Biochemist: This site on the DUF3024 domain-containing protein from Micromonosporaceae poses a mixed chemical problem: a binder must satisfy an exposed strand backbone and acidic side chains while covering hydrophobic surface. Our binder is a nanobody, with residues numbered sequentially along each chain.

The target sequence is MADTLHRTTRVRVFDRAGPGTPTQKRRTRRPALADERAPEALIHLREALAPRPDTQVMDWMEWPVLWLELLGPDDARSTTPGLLHCGWLRWGSDGDLELRNPTAIVQWLTRWAPAATAAIAE

The starting nanobody is QVQLQESGGGLVQPGGSLRLSCAASGSDFSRLHFGWYRQDPGKGRELVALIRRDGNPGYAGSVKGRFTISRDNAKNTVYLEMSSLKPEDTAVYYCNAFRGGLYGPRIDFWGQGTQVTVSS

The predicted pose of the binder on its target:
């Protein structure tokens, strides 16, 4: 997780439907709620997505409310973690991790992805 | 101003079942999220299961498929139904209620705990 976040050069934010599949993007275009490359946004995102040092891995029975498509150099896709309610992050098959500072992700969304803030509830 | 009282703990043989209850009072139950934690002597508290105010649950991998968390908003009560119990499930089980943490400070409330002992 930390290595992937460090190599991220672009993030795109999507609603719960996600970025879509290759076979479906021709039929309906799913707009990103935000598309950020700014170094300041990426630095703050790495901090906002930091899990608790002692986080347990959980399995929430819910679908993420937002997806964060992380892209590396040359827009190489590395992973698309999902934001859950109550300050949890779905990190692929590694499971659900509790964020160290859930307020930081709300602040990040407010500044860099304001269209996405309505999806996050306490 | 939320008070939590756990009940339903006890001694059970391996493979047995127990149902823990957490009665909540003093605040609007429907606005709270709940969790069950457990603690072995000399260790920190381990998160076991969570249930959101809208009823969506989450489980630790060690209990998934064996434990079920639920809530009854009419009775202001949260339950943990435990089945296929193992000696390693032996612990004091604590009910937790919480709100906030995204737009404002997180506020947590804790019960006193109930002992579960799984031994032959």

How do they meet?

Structural biologist: All the structures and outcomes here come from computation, and none reflects a measured affinity. In the binder's CDR2, P57 and Y59 pair with the backbone of target M61 and D59, while R52 forms a salt bridge with target E62. Binder L47 and L50 cover target M58 and W88, and CDR3 reaches the target's helices around V106 and I120.

Biochemist: The first step changes the binder from D to N at position 54. What happens?

Structural biologist: Predicted binding is stronger, so this becomes the parent sequence, the best so far and the basis for further substitutions. Neither side chain at this CDR2 position holds a steady contact, but nearby binder N56 gains a hydrogen bond to target E62. Removing a negative charge may make that glutamate easier to approach.

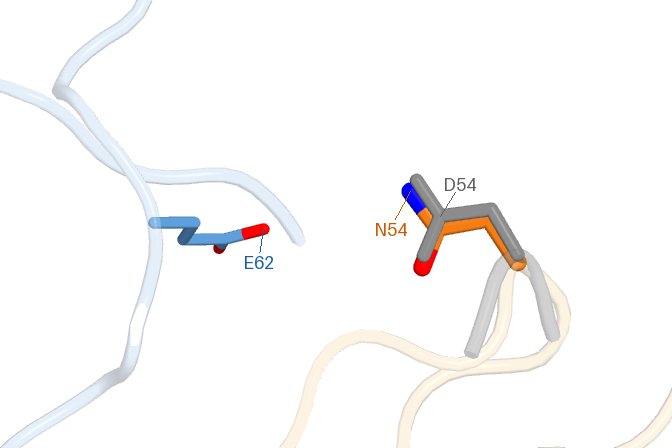
D to N at position 54, with the old side chain gray, the new one orange and target E62 blue. Throughout, dashed lines are the polar contacts of just the one model drawn; the description keeps to bonds found in a majority of the models.

Biochemist: What about H to G at position 33, G to A at 58 and G to I at 104?

Structural biologist: That scores above the parent sequence, and all three carry forward. Binder A58 rests against target M58 and W60, which glycine only grazed. Position 33 loses target C86, and I104 finds no lasting partner. Binder R52 shifts its packing from target C86 to E62. The added methyl plausibly fills a small hydrophobic gap, though its contribution isn't isolated.

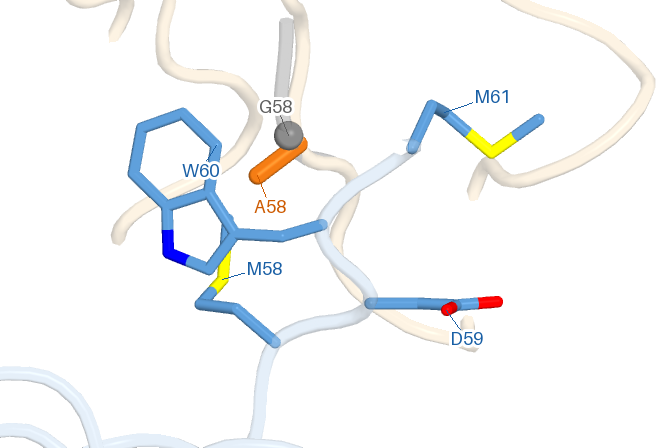
G to A at position 58, beside target M58, D59, W60 and M61.

Biochemist: Next is P to F at position 57, A to N at 58 and Y to M at 103.

Structural biologist: It scores far below the parent sequence, with no reliable binding arrangement. Previously, binder P57 lay against target M61, A58 against M58 and W60, and Y103 against V106. A larger, polar asparagine may suit alanine's niche poorly, but any of the three could contribute.

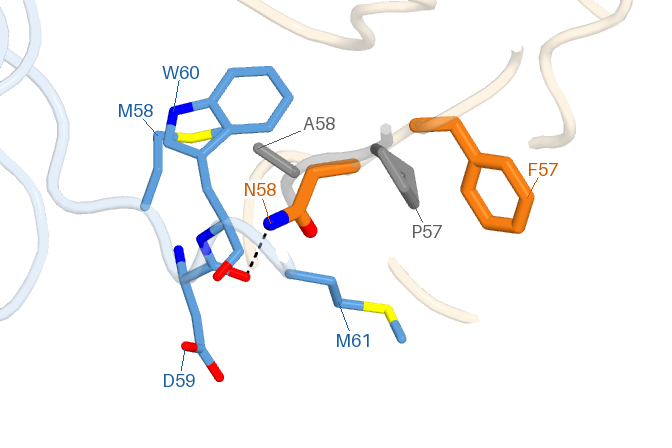
A to N at position 58 and P to F at 57, with target M58 through M61.

Biochemist: And R to T at position 52, again with P to F at 57 and Y to M at 103?

Structural biologist: Predicted binding is weaker. Threonine still touches target W60, but loses arginine's salt bridge to E62 and hydrogen bond to the H85 backbone. Binder F57 preserves the contacts with target M61, and M103 reaches I120 as well as V106. The missing arginine is therefore a reasonable suspect.

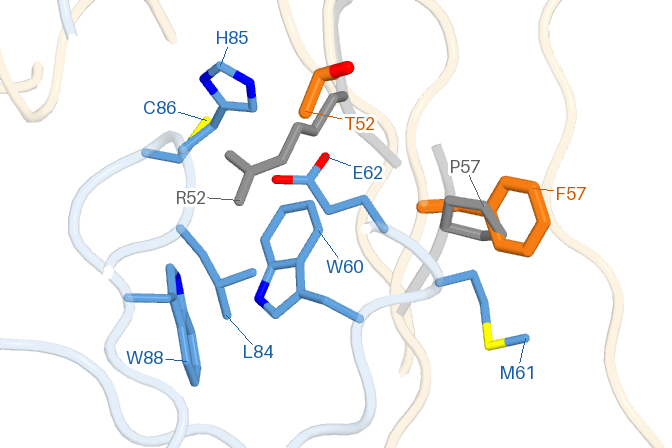
R to T at position 52 and P to F at 57, near target W60, M61, E62 and H85.

Biochemist: How about R to K at position 52, A to V at 58 and G to A at 101?

Structural biologist: This falls far below the parent sequence, and the complex is too uncertain to read. Lysine alters the group facing target E62, valine adds branching beside M58 and W60, and alanine replaces a flexible glycine that skimmed P102. Their effects can't be separated.

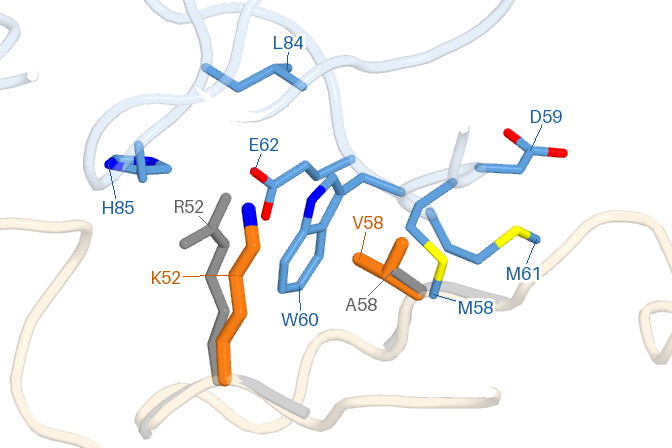
R to K at position 52 and A to V at 58, overlaid on the earlier pose near target M58, W60, E62 and H85.

Biochemist: What does R to S at position 53 do?

Structural biologist: Predicted binding is essentially unchanged, and the parent sequence stays. Neither residue engages the target steadily, which may explain why this CDR2 charge is dispensable.

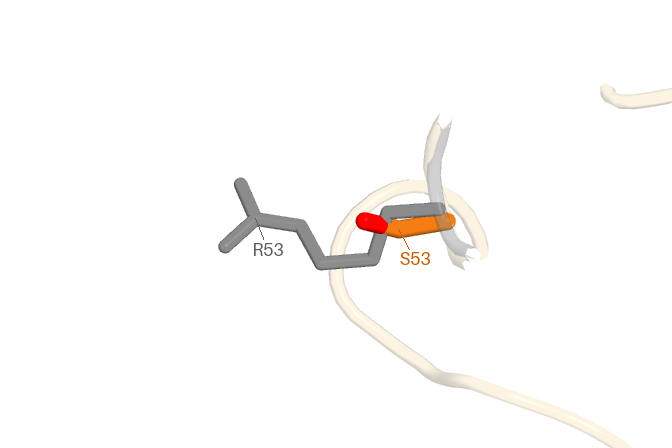
R to S at position 53, with no target residue close enough to draw.

Biochemist: Then R to K at position 52, P to W at 57 and Y to L at 59?

Structural biologist: Predicted binding is much weaker. Yet the backbone hydrogen bonds to target M61 and D59 survive, and lysine still pairs with E62. It touches target C86 but loses H85, including the backbone hydrogen bond. Those differences don't clearly explain so large a drop.

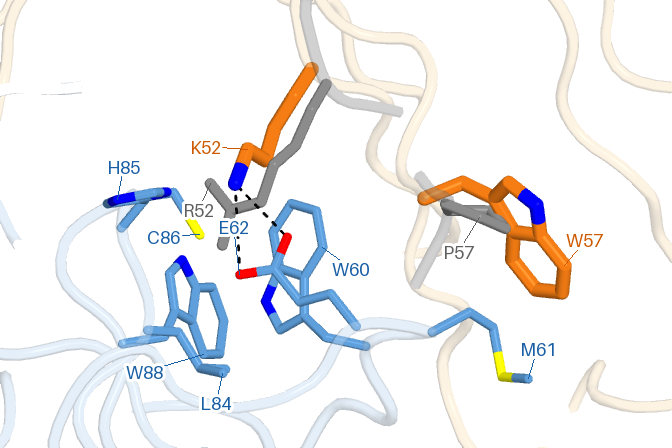
R to K at position 52 and P to W at 57, with target W60, M61, E62, H85 and C86.

Biochemist: Take G to H at position 33, G to F at 100 and L to F at 102.

Structural biologist: Together they score above the parent sequence and replace it. In CDR3, L102 touched target P102 and V106 and made a backbone hydrogen bond to T103. F102 keeps V106 and trades the rest for V65, L83, H85 and I120. Binder F100 covers target C86 and P102, where glycine had no stable contact, and restored H33 in CDR1 regains C86. The rings probably bury this largely hydrophobic surface better, though the credit belongs to the set.

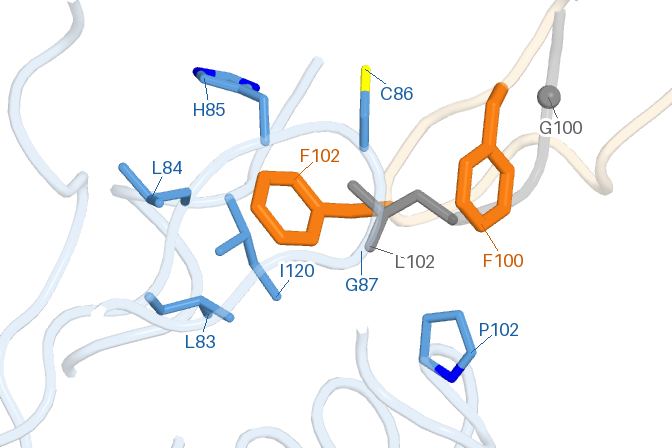
L to F at position 102 and G to F at 100, with the old binder overlaid on the new pose near target L83, H85, C86, P102 and I120.

Biochemist: What follows from R to Q at position 52, P to V at 57 and F to V at 100?

Structural biologist: The variant scores far below the parent sequence, and its placement is unreliable. It removes the charge facing target E62, the proline against M61 and the aromatic ring over C86 and P102. Any of those losses might matter.

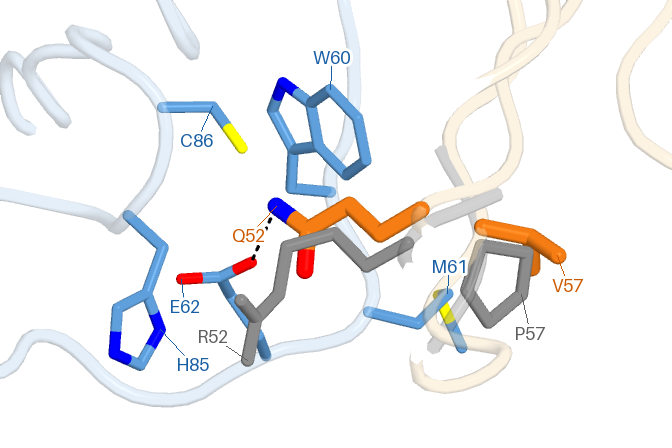
R to Q at position 52 and P to V at 57, beside target W60, M61, E62 and H85.

Biochemist: And N to D at position 54, P to T at 57 and F to S at 100?

Structural biologist: Much weaker binding is predicted. Binder T57 keeps the backbone hydrogen bond to target M61 but loses the packing, while little S100 only brushes C86 and E98, giving up P102. Aspartate also restores the charge whose removal helped earlier, so lost burial and repulsion may add up.

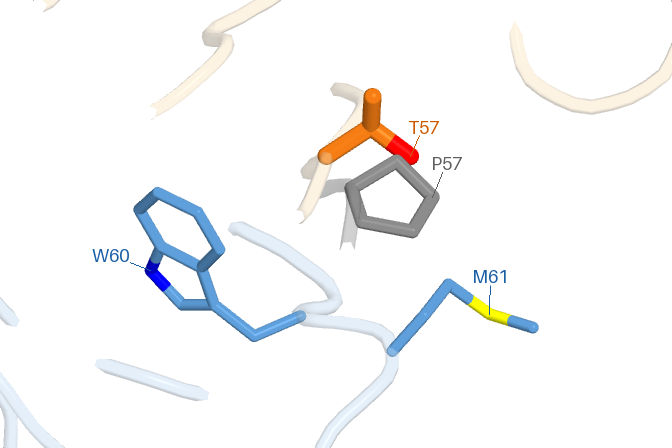
P to T at position 57, with target W60 and M61.

Biochemist: What about A to F at position 58 alone?

Structural biologist: It lands far below the parent sequence, without a dependable model of the complex. Alanine fits against target M58 and W60, between the binder residues that pair with the target strand. A phenyl ring probably needs more room than that pairing allows.

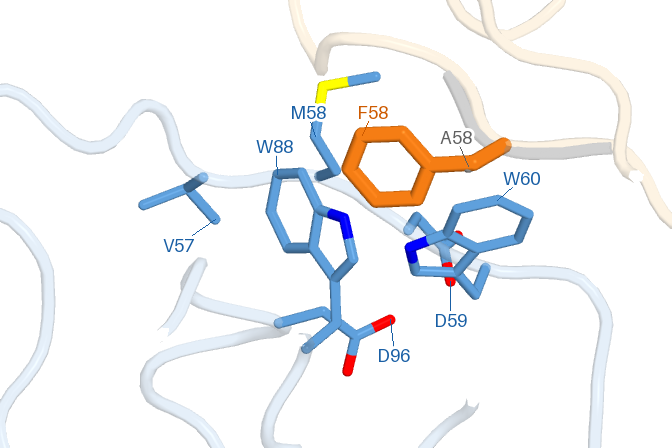
A to F at position 58, overlaid on the earlier pose near target M58, W60 and W88.

Biochemist: And N to I at position 56?

Structural biologist: Predicted binding becomes much weaker. Isoleucine still touches target E62 but cannot supply asparagine's side-chain hydrogen bond. Binder R52 also loses its packing against E62, and F102 against target V65. The carboxylate seems to need a polar partner here.

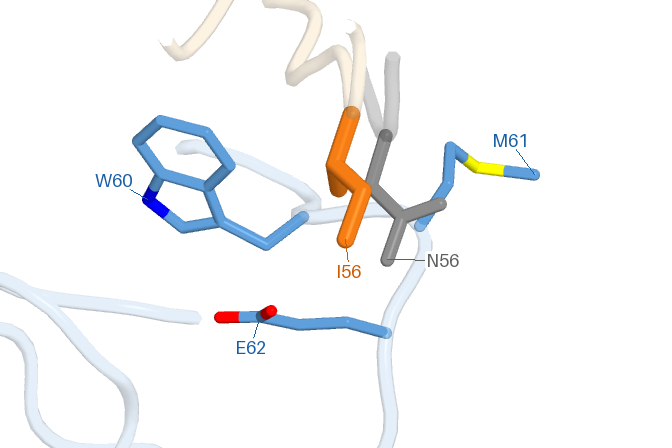
N to I at position 56, beside target W60, M61 and E62.

Biochemist: This step has P to D at position 57, Y to F at 59 and Y to F at 103.

Structural biologist: It scores far below the parent sequence. The strand pairing persists, and binder F103 keeps target V106 and I120 while adding A121. However, D57 loses proline's packing against target M61, and binder L47 loses its backbone hydrogen bond to Q56. Aspartate beside methionine on an acidic stretch looks unfavorable, but the missing tyrosine hydroxyls could matter too.

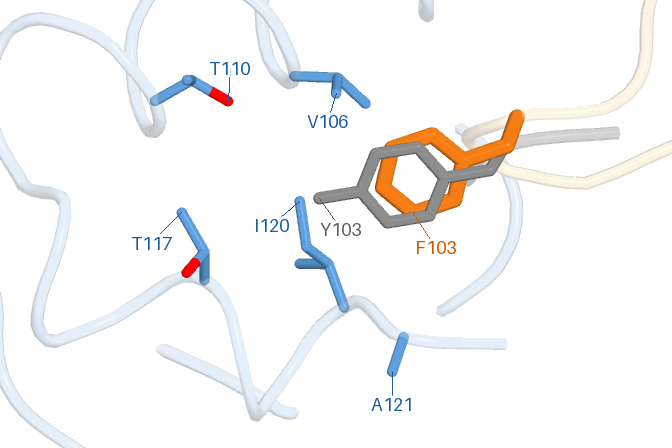
Y to F at position 103, with target V106, I120 and A121.

Biochemist: How do L to M at position 50, R to L at 53 and F to Y at 98 fare?

Structural biologist: They score below the parent sequence. Binder M50 retains target W60 and W88 but loses M58, and Y98 gives up phenylalanine's contact with target C86. Position 53 remains unengaged. Even conservative substitutions can apparently loosen this hydrophobic fit.

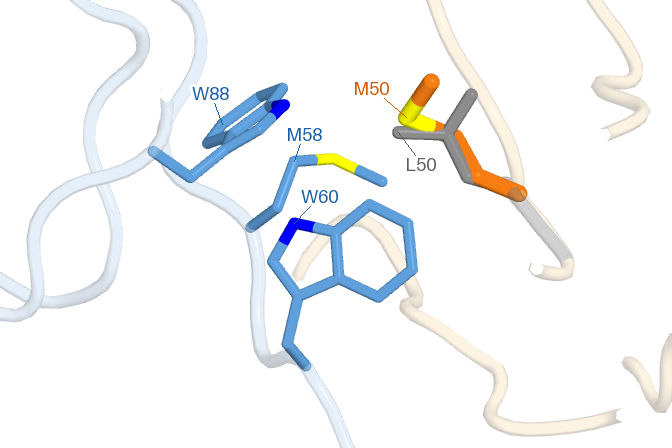
L to M at position 50, near target M58, W60 and W88.

Biochemist: What does R to K at position 52 do by itself?

Structural biologist: Predicted binding is much weaker. Lysine keeps arginine's packing partners and the salt bridge to target E62, even adding a hydrogen bond to the H85 backbone, so its own contacts don't explain the result. Elsewhere, binder L47, N56 and F102 lose packing against target W88, E62 and V65, respectively, and binder R106 lies near the lysine's like charge. Arginine's broad, flat guanidinium may organize the surroundings better.

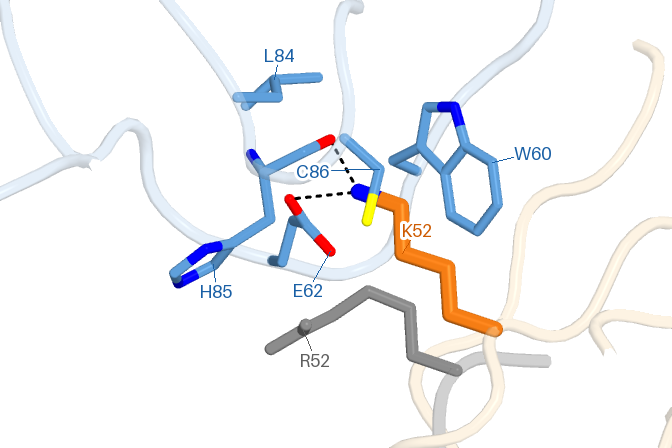
R to K at position 52, with target W60, E62, H85 and C86.

Biochemist: Consider R to Q at position 52, F to V at 98 and Y to H at 103.

Structural biologist: That combination scores far below the parent sequence. Glutamine replaces the salt bridge to target E62 with a hydrogen bond and loses H85. Binder V98 no longer reaches target C86, and H103 leaves V106 and I120. Both charge pairing and hydrophobic coverage appear to suffer.

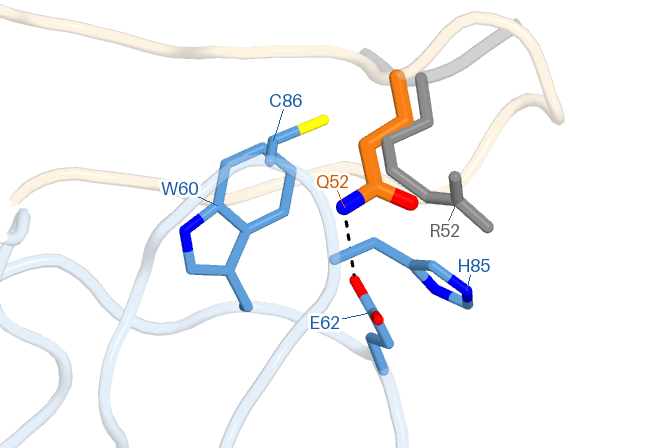
R to Q at position 52, beside target W60, E62, H85 and C86.

Biochemist: What of L to S at position 50, N to Y at 56 and A to V at 58?

Structural biologist: Binding is predicted to be much weaker, and no trustworthy arrangement emerges. Judging from the old contacts, serine could uncover target M58, W60 and W88, tyrosine could disrupt the hydrogen bond to E62, and valine could crowd the strand.

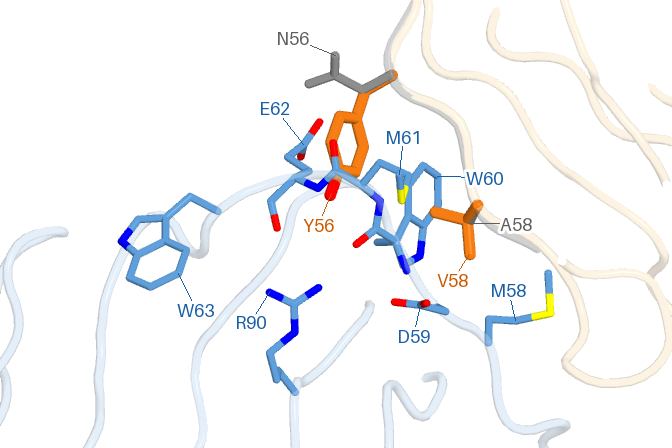
N to Y at position 56 and A to V at 58, overlaid on the earlier pose near target M58, W60 and E62.

Biochemist: And L to F at position 50, F to L at 102 and Y to K at 103?

Structural biologist: The result is far below the parent sequence. Binder F50 loses target M58. L102 touches only target V106 and A121, leaving V65, L83, H85 and I120, while charged K103 loses tyrosine's hold on V106 and I120. Poorer hydrophobic burial is a plausible explanation.

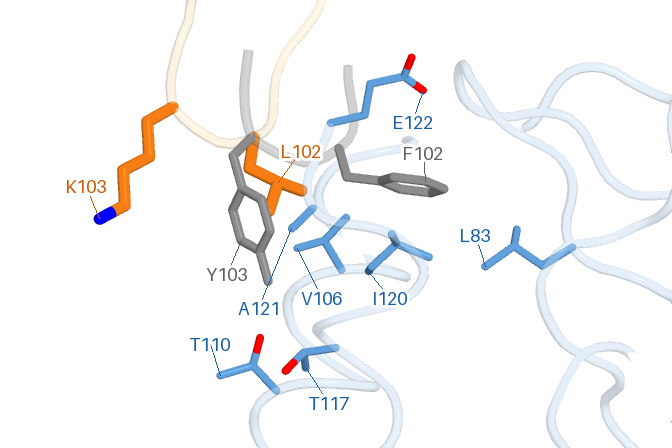
F to L at position 102 and Y to K at 103, with target L83, V106, I120 and A121.

Biochemist: Which design comes out best overall?

Structural biologist: The parent sequence from the eighth step, which scores far above the start and has a confidently predicted interface. It carries D to N at position 54, G to A at 58, G to F at 100, L to F at 102 and G to I at 104, with H33 restored.

Its sequence is QVQLQESGGGLVQPGGSLRLSCAASGSDFSRLHFGWYRQDPGKGRELVALIRRNGNPAYAGSVKGRFTISRDNAKNTVYLEMSSLKPEDTAVYYCNAFRFGFYIPRIDFWGQGTQVTVSS

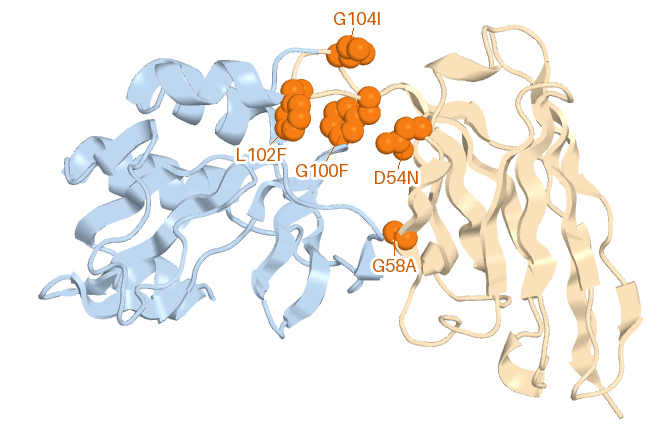
The final complex, with the target pale blue, the binder pale orange and side chains that differ from the start as orange spheres.

Biochemist: So what does this target want from a binder?

Structural biologist: The predictions favor a CDR2 that pairs with the target strand through positions 57 and 59, with proline against target M61 and a small alanine at 58. At target E62, they favor binder R52 and the hydrogen-bonding N56, with neutral N54 nearby. They also favor leucines at 47 and 50 over target M58 and W88, and aromatic residues at 98, 100, 102 and 103 across target C86, P102, V106 and I120, although that evidence comes from contacts and combined substitutions.

The clearest things to avoid, each isolated by a single substitution, are lysine at 52, aspartate at 54, isoleucine at 56 and a bulky ring at 58. Shrinking the CDR3 aromatics or making them more polar also accompanies weaker predicted binding.